# A minibinder on the surface of fructose-6-phosphate aldolase

The binder covers a stretch of an Actinomycetaceae fructose-6-phosphate aldolase where helices, loops and a short strand meet. Arginines, serines, acidic residues and a few hydrophobic side chains line this surface. The 93-residue minibinder lays its second helix across it, with the third helix reaching one edge. Every structure and outcome here is computed, and none comes from measurement.

Target sequence: MAIYFDSADCAQMRKYASTGVFSGVTSNPTILARQGLCQQDIPELYRTLQEFGFDRLFFQTAGCTESDIEESARQILSLGDDVVVKIPATLEGLSVAAKVTNEGHEVLLTAVYDSTQAAIAGEIGVWGLAPYFCRMRDIGKDPELELKRMARTLSETKTRILAASLRKVEDVSAAFAAGADDVTISLSVAEMLVNNPLSIEALTTFERDGGRI

Starting binder: QLSLEERRQQAEELLQQLLNSSGNYSPEESQLFDEIYEQMEFFDELAAAARQIRARGGDNDDAADALAEYQGYLDAVLDRMFQLLYEILERRQ

Predicted complex (target, then binder):
């Protein structure tokens, strides 16, 4: 079970890097753009994040054609052994995912909206797939049911469920309970997860009762 | 009556105003901004998918049904975007 940051804000992530609570970082073109970054900035971003001691770093391919996706995937994978390439679950993306997985590389199938996509992920043997939990709800699906179906489909495989699109701490707990192996969350959700106000108040009370404050 | 595209642009403009008017965000405001960005990305994906359905299917009944469904999703996503933007405005009063 791992918790990842879904961010490219290195300054904010540095605050948590030494705690051992967070296992790595995911990003996508939208997240990069929020930090003024583009695809060409990925190698420098990788070097910065590698200094934080994370276990896994995820970067998403560019391009729409099989050849463009493959070129992008190979550039990303060349960064290091701690890299997982994120590939959108289109026909072209699935073709590239199958190819690089057969070569021993780790792939996360992303932009997943339907539990039937888990069967394809498991058949290819990718490292994982990333269901968009809250986005599934936005289009009228039951994301907990979808995750339960994915977990059952993948139960005899090594393919992991890394739930994305989690908007509040309750979504994190719901995703894990439904069978996610891992989650990726924004910095704001991460802050709320590790800073429960009742836990903080309990510590203050204990220190007061213990005569230290 | 504003089109989907016009409403999307208005949401973007309001977001930029809110980002520029404060340099320090509470954790609660940061969660609202995070969801707004996600909804904008989702809107753009849905809009692109709807354009492809229209270009390929044109006038068949299955394409028309799919486009109507996507119209509903696009409206709901915009409504949610504005709800979040207005919540940030309300908190700042």
């Amino acid at each position: 079970m791992a918790i990842y940051f879904d961010s490219a804000d290195c300054a904010q992530m540095r605050k948590y890097a030494s705690t051992g609570v967070f296992s790595g970082v995911t990003s996508n073109p939208t997240i990069l753009a929020r930090q003024g970054l583009c695809q060409q900035d990925i190698p420098e971003l990788y070097r910065t994040l590698q200094e934080f001691g994370f276990d896994r770093l995820f970067f998403q391919t560019a391009g729409c054609t099989e050849s463009d996706i493959e070129e992008s995937a190979r550039q990303i994978l060349s960064l290091g052994d701690d890299v997982v390439v994120k590939i959108p679950a289109t026909l072209e993306g699935l073709s590239v995912a199958a190819k690089v997985t057969n070569e021993g590389h780790e792939v996360l199938l992303t932009a997943v909206y339907d539990s039937t996509q888990a069967a394809i992920a498991g058949e290819i043997g990718v490292w994982g797939l990333a269901p968009y939990f809250c986005r599934m709800r936005d289009i009228g699906k039951d994301p907990e049911l979808e995750l339960k179906r994915m977990a059952r489909t993948l139960s005899e495989t090594k393919t992991r469920i890394l739930a994305a699109s989690l908007r509040k701490v309750e979504d994190v707990s719901a995703a894990f309970a439904a069978g996610a192996d891992d989650v990726t969350i924004s910095l704001s959700v991460a802050e709320m997860l590790v800073n429960n106000p009742l836990s903080i108040e309990a510590l203050t009370t204990f220190e007061r009762d213990g005569g230290r404050i | 009556q504003l089109s989907l595209e016009e409403r999307r642009q208005q949401a973007e403009e309001l977001l930029q105003q809110l980002l520029n008017s404060s340099g320090n965000y509470s954790p609660e405001e940061s969660q609202l901004f995070d969801e707004i960005y996600e909804q904008m990305e989702f809107f753009d994906e849905l809009a692109a998918a709807a354009r492809q359905i229209r270009a390929r299917g044109g006038d068949n009944d299955d394409a028309a049904d799919a486009l109507a469904e996507y119209q509903g999703y696009l409206d709901a996503v915009l409504d949610r975007m504005f709800q979040l933007l207005y919540e940030i405005l309300e908190r700042r009063q």

Substitutions are always in the binder. Each mutant is made from, and compared with, the working design, meaning the best one so far.

## The middle of helix 2 and its neighbours

Binder S30 grazes the target's S188, while F42 nestles against target Y113, R135, D138 and I139. What do S30A and F42Y do together?

Prediction: The mutant scores below the starting design and has no reliable modelled position on the target. Tyrosine's hydroxyl may be hard to fit into this site, though S30A could also contribute.

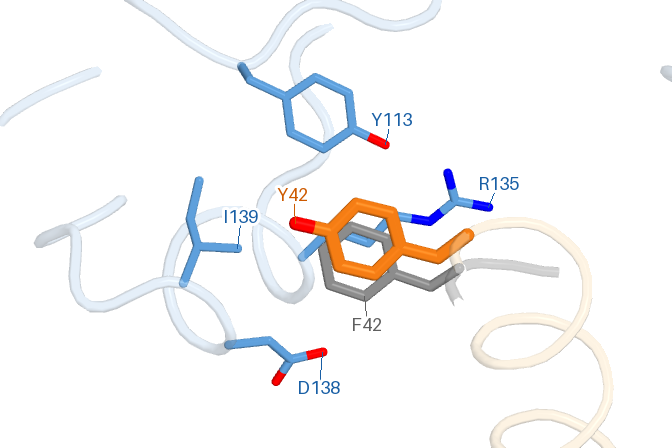
F42Y near target Y113, R135, D138 and I139, with the old side chain gray, the new one orange and target residues blue. In every panel, a dashed line is a polar contact in that particular model; the text follows the consensus of the predictions, so the two can differ.

Binder E38 forms salt bridges with target R135 and R167 and a hydrogen bond with S165. E41 pairs with R135 and hydrogen-bonds to target T30. What follows from E38R with E41Q?

Prediction: Computed binding goes down, and the binder's placement becomes uncertain. Removing both negative charges and adding a positive one probably clashes with the target's arginines.

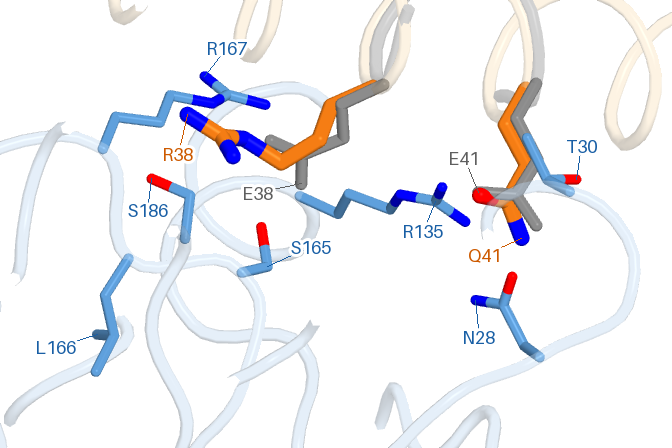
E38R and E41Q, overlaid on the earlier complex, with target T30, R135, S165 and R167.

Binder F42 and Y73, on helix 3, both lean on target I139. How does F42H with Y73A fare?

Prediction: It scores far below the working design, without a dependable docked structure. Histidine is more polar and alanine much smaller, so I139 likely loses hydrophobic cover from both sides.

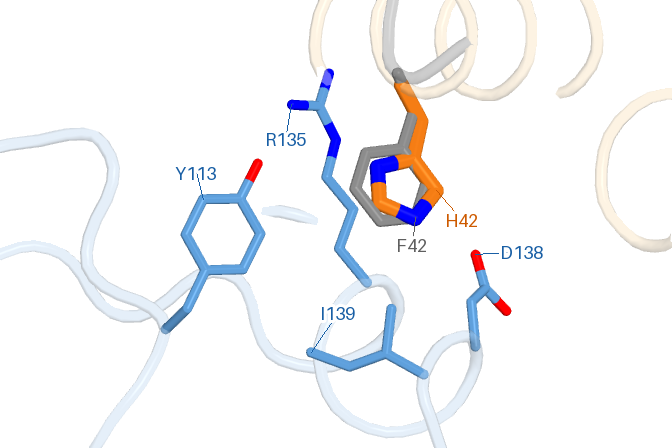
F42H, overlaid on the earlier complex, with target Y113, R135, D138 and I139.

What happens when E41A alone shortens the binder side chain that meets target T30 and R135?

Prediction: Computed binding falls sharply, and no trustworthy arrangement emerges. This single substitution shows that E41 matters, presumably because alanine offers neither its charge nor its reach.

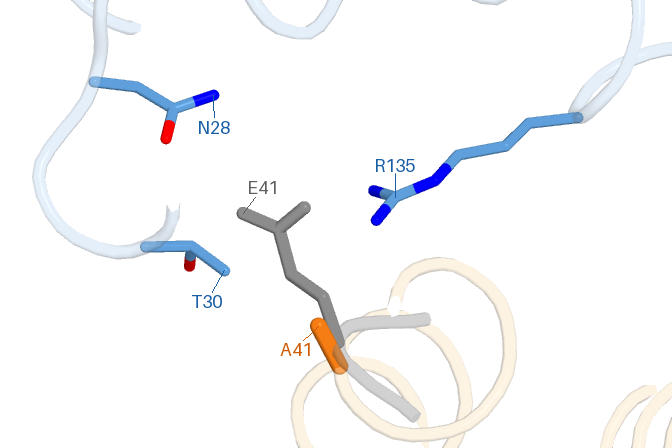
E41A beside target N28, T30 and R135.

Binder Y37 rests on target R34, and Y73 on I139. What is the effect of Y37H with Y73D?

Prediction: The mutant lands far below the working design, and the model cannot place it with confidence. Aspartate seems a poor partner for isoleucine, and histidine may cover R34 less well, but their shares cannot be separated.

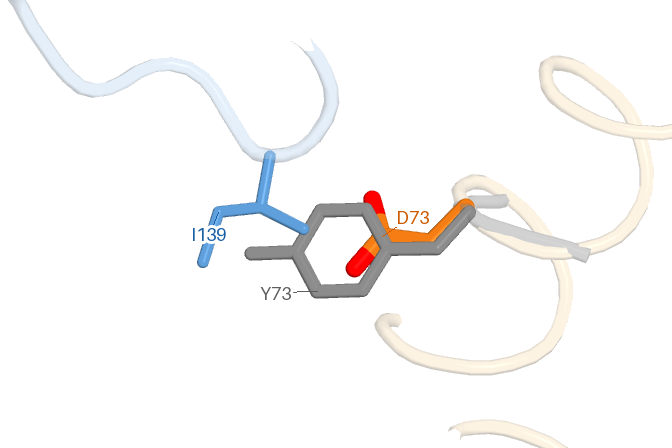
Y73D, overlaid on the earlier complex, beside target I139.

## The edges of the interface

Binder S30 only brushes target S188, and Y73 sits against I139. What comes of S30N with Y73W?

Prediction: This mutant scores above the start and becomes the working design. N30 still just skims S188, and W73 keeps the I139 contact. Binder P27 now meets target E191, while the salt bridge from binder D34 to target R34 and the hydrogen bond from binder Q39 to D138 disappear. Tryptophan's larger ring may cover I139 better, although neither substitution is tested alone.

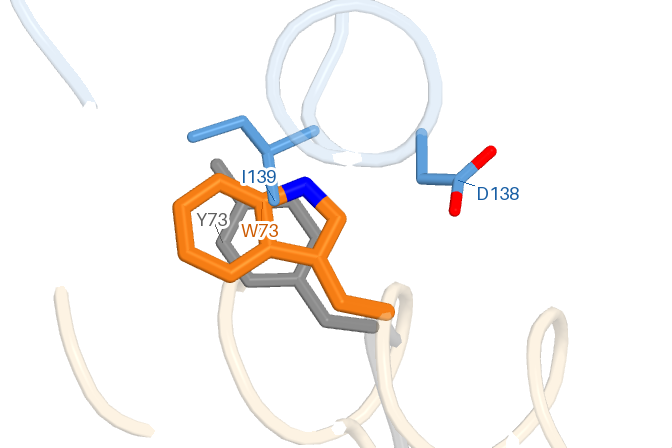
Y73W beside target D138 and I139.

Binder Q31 now hydrogen-bonds to the backbone of target R167 and touches M192. What does Q31V change?

Prediction: Computed binding stays about level, so Q31 is retained. Valine contacts target S188 instead, which suggests that modest packing can stand in for glutamine's interactions.

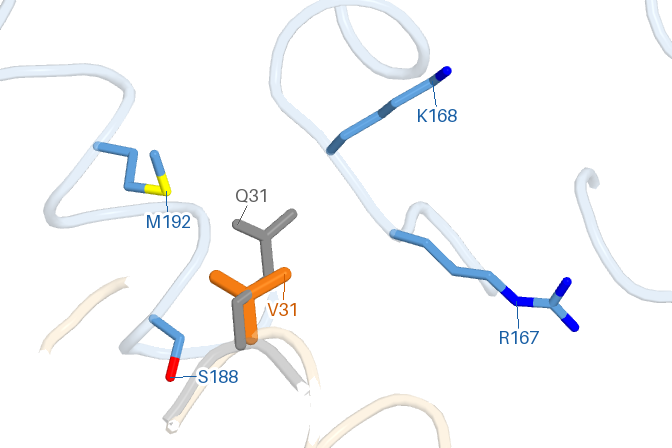
Q31V among target R167, K168, S188 and M192.

## The patch around target Y113

Binder F42 lies against target Y113, R135 and I139. E45 hydrogen-bonds to Y113 and forms a salt bridge with R135. Where does F42L with E45K stand?

Prediction: It scores far below the working design, with its docking unresolved. Lysine probably repels R135, and leucine may fill the site less well than a flat ring.

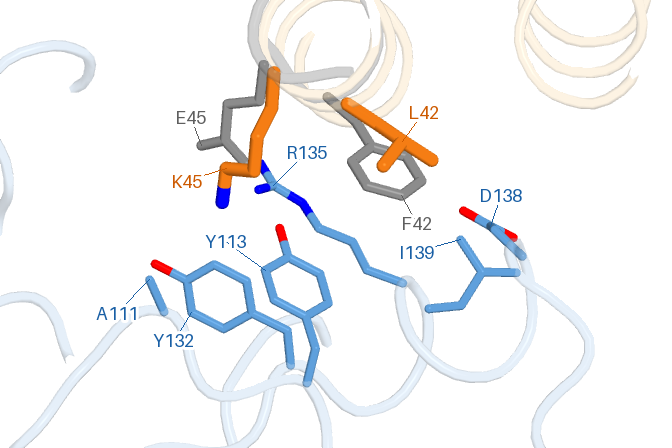
F42L and E45K, overlaid on the earlier complex, with target Y113, R135 and I139.

At those same binder positions, facing target Y113 and R135, what about F42Y with E45T?

Prediction: Computed binding drops steeply, and no convincing complex forms in the model. Threonine is short and neutral, so it likely cannot replace glutamate. F42Y has now appeared in two unfavorable mutants, always with another substitution.

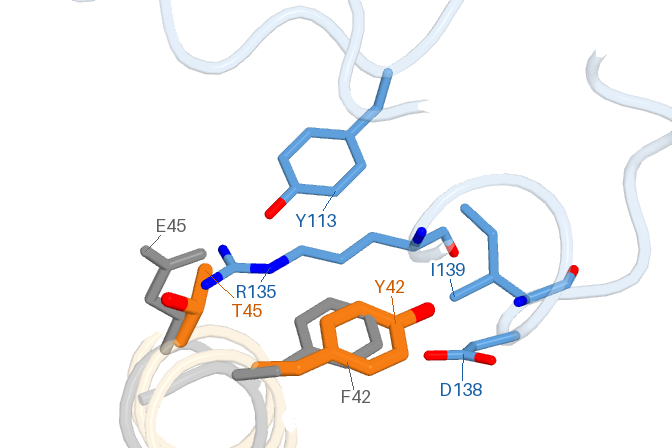
F42Y and E45T, overlaid on the earlier complex, with target Y113, R135, D138 and I139.

Binder E45 links target Y113 and R135. What does E45M do by itself?

Prediction: The result is far below the working design. Methionine makes only glancing contact with Y113, and both polar links vanish. Binder E38 also loses its packing on S165, while Q31 gains S188 and Q39 regains its hydrogen bond to D138. Since methionine is similarly long, the missing carboxylate is the likely cause.

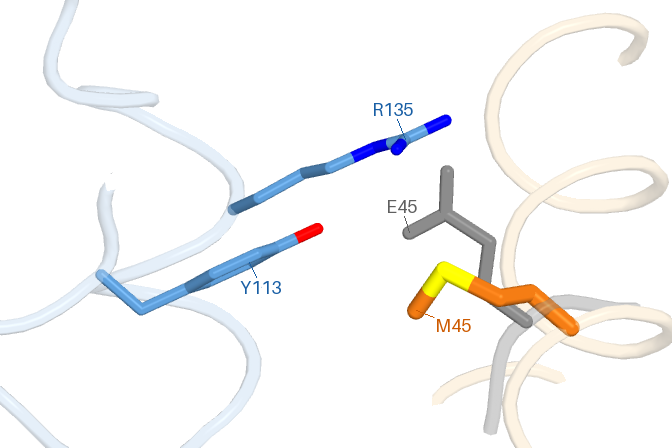
E45M beside target Y113 and R135.

Binder Y37 covers target R34, while E45 holds Y113 and R135. How do Y37F and E45P affect the complex?

Prediction: Computed binding goes down a long way, leaving the binder's position in doubt. Proline removes the carboxylate and tends to disrupt helices. That could explain the whole loss, so little is learned about Y37F.

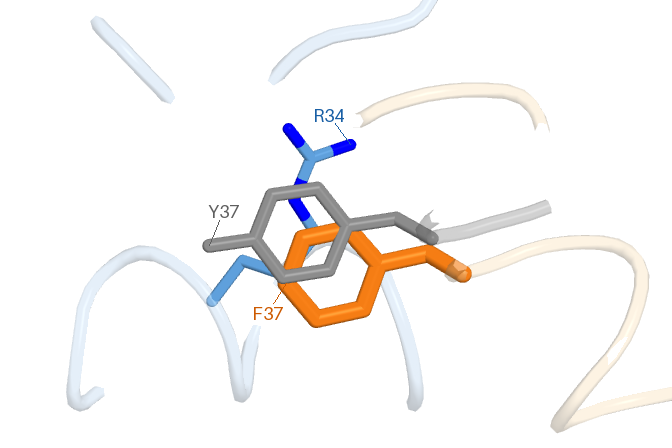
Y37F beside target R34.

## Along helix 2, from target D138 to E191

Binder Q39 lies at the fringe of target D138 and R167, hardly meeting either. What does Q39R bring?

Prediction: Computed binding goes up, and R39 joins the working design. It forms a salt bridge with D138 and lies along R167, despite their like charges. Binder E41 gains a hydrogen bond to target N28 and packing on R135, while E35 loses its salt bridge with R167 and E38 its packing on S165. Reaching D138 plausibly outweighs the repulsion.

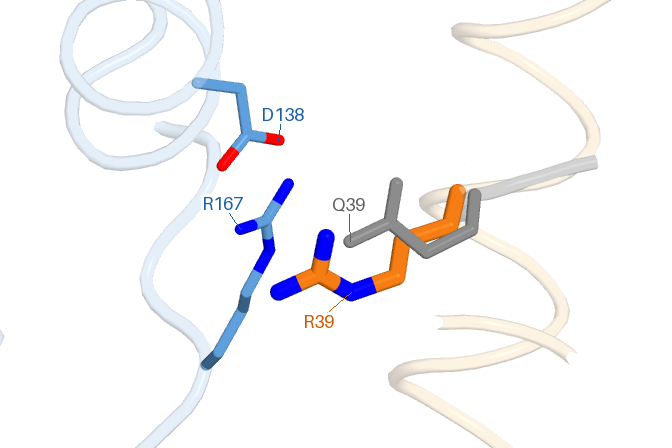
Q39R with target D138 and R167.

Binder F42 touches target Y113, R135, D138 and I139, and E45 bonds with Y113 and R135. What results from F42M with E45L?

Prediction: The mutant scores far below the working design and yields no credible binding geometry. Leucine, like methionine at 45, cannot pair with R135, so the separate cost of losing the F42 ring is unknown.

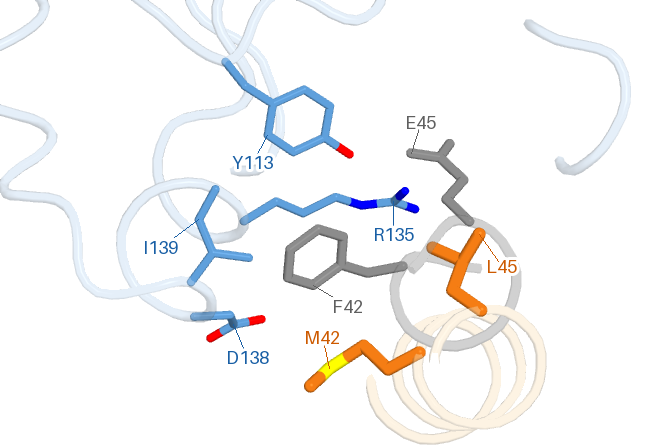
F42M and E45L among target Y113, R135, D138 and I139.

Binder P27 sits against target E191, and Y37 against R34. How does P27D with Y37M compare?

Prediction: There is a large drop in computed binding. M37 still touches R34, but D27 puts a negative charge next to E191. Binder D34 loses its hold on target S186, and E35 its packing on R167. Repulsion may shift this end of the helix, though Y37M could share the blame.

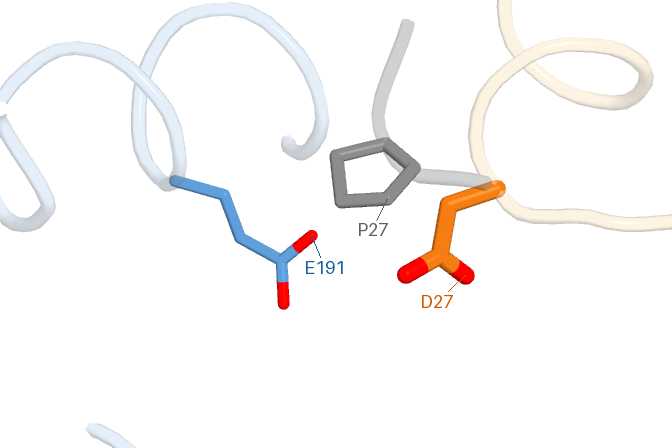
P27D beside target E191.

Binder E35 rests on target R167. E38 pairs with R135 and R167 and hydrogen-bonds to S165. What happens with E35S and E38D?

Prediction: The pair scores above the working design, and both substitutions are carried forward. S35 still touches R167, and D38 keeps the salt bridges and the S165 bond, though not a backbone hydrogen bond involving R135. Binder E41 gains a salt bridge with target R34, V77 reaches D138, and Q31 packs against R167 instead of bonding to its backbone. The links from binder R39 to D138 and from E41 to target N28 are lost. Shorter side chains may let the helix settle more snugly, but neither can be credited alone.

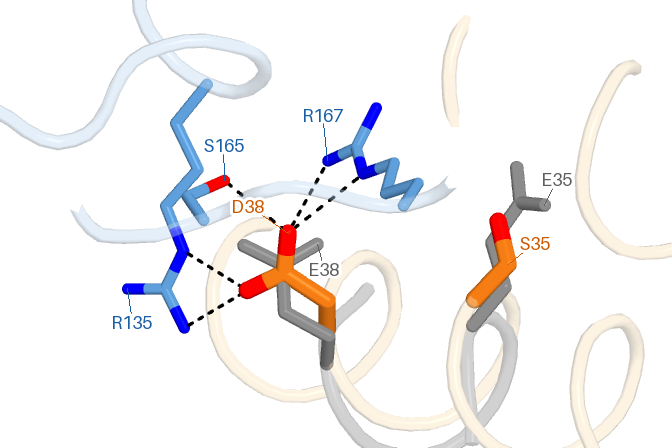
E35S and E38D with target R135, S165 and R167.

Binder P27 contacts target E191, and W73 contacts I139. What is the outcome of P27V with W73Y?

Prediction: Computed binding goes down. V27 touches both E191 and M192, Y73 stays on I139, and binder Q31 loses its packing on R167. These contacts do not clearly explain the decline, although it fits a preference for tryptophan at 73.

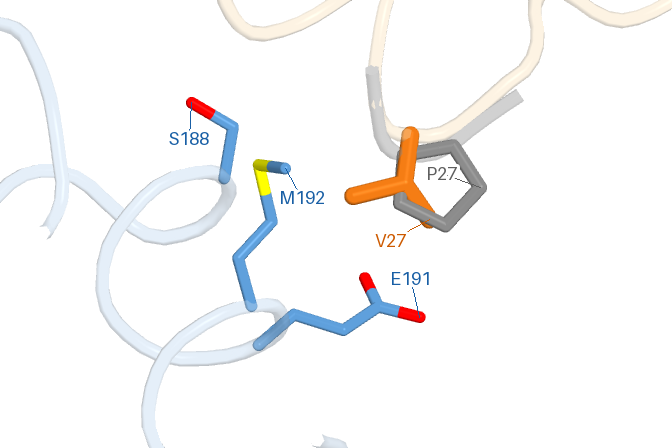
P27V near target S188, E191 and M192.

## Around target R135

Binder E41 now touches target T30 and pairs with R34 and R135, while F42 occupies its site by Y113 and I139. What do E41Y and F42E produce?

Prediction: This mutant falls far below the working design, with no secure placement. Moving the acid one position along probably breaks the salt bridges and pushes a charge toward target I139 and D138.

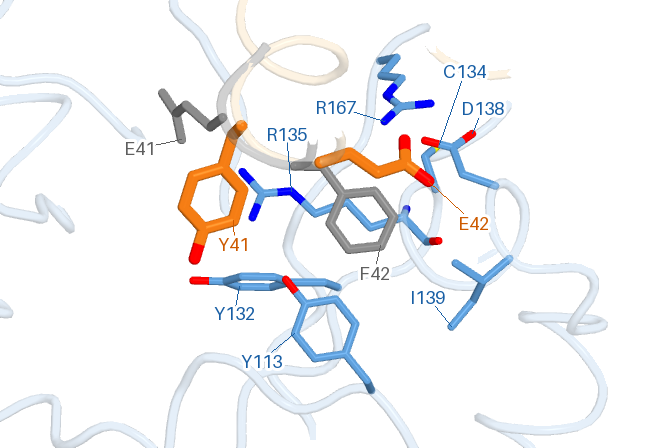
E41Y and F42E, overlaid on the earlier complex, with target Y113, R135, D138 and I139.

What if E41R alone replaces the binder's partner for target T30, R34 and R135?

Prediction: It scores below the working design. R41 keeps contact with T30 but loses the salt bridges. Binder Q31 also leaves M192, and D34 leaves S186. As with alanine here, the absent negative charge is a likely cause.

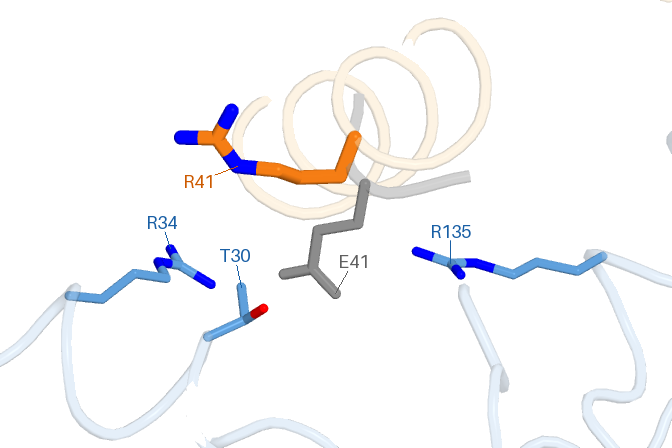
E41R among target T30, R34 and R135.

## The interface as a whole

The best design carries S30N, E35S, E38D, Q39R and Y73W. It scores far above the start, and its interface is predicted with confidence.

Final binder: QLSLEERRQQAEELLQQLLNSSGNYSPEENQLFDSIYDRMEFFDELAAAARQIRARGGDNDDAADALAEYQGWLDAVLDRMFQLLYEILERRQ

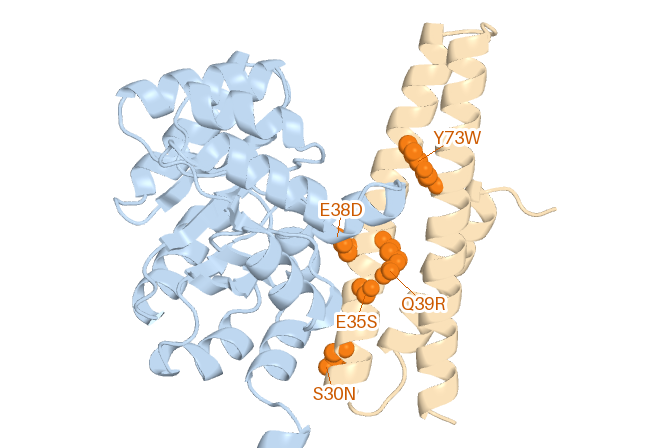
The final complex, with the target pale blue, the binder pale orange and side chains that differ from the start as orange spheres.

The predictions favor a row of acidic binder residues around target R135. Single substitutions support glutamate at 41, which also reaches target R34, and at 45, which also bonds to Y113. The best design has aspartate at 38, between R135, R167 and S165, and keeps D34 for hydrogen bonds to target S186 and S188.

Beside this row, the predictions favor hydrophobic cover for target I139, supplied by binder F42, L46 and W73, with Y37 resting on target R34. The evidence for these rings comes only from paired substitutions. Near target R167, a small serine at 35 is accommodated, and arginine at 39 improves computed binding, although its salt bridge to D138 does not persist. Position 31 accepts glutamine or valine.

The predictions most clearly disfavor removing or reversing the charge at binder positions 41 and 45. With less certainty, they argue against arginine at 38, replacing F42, a small or acidic residue at 73, and an acid at 27 facing target E191.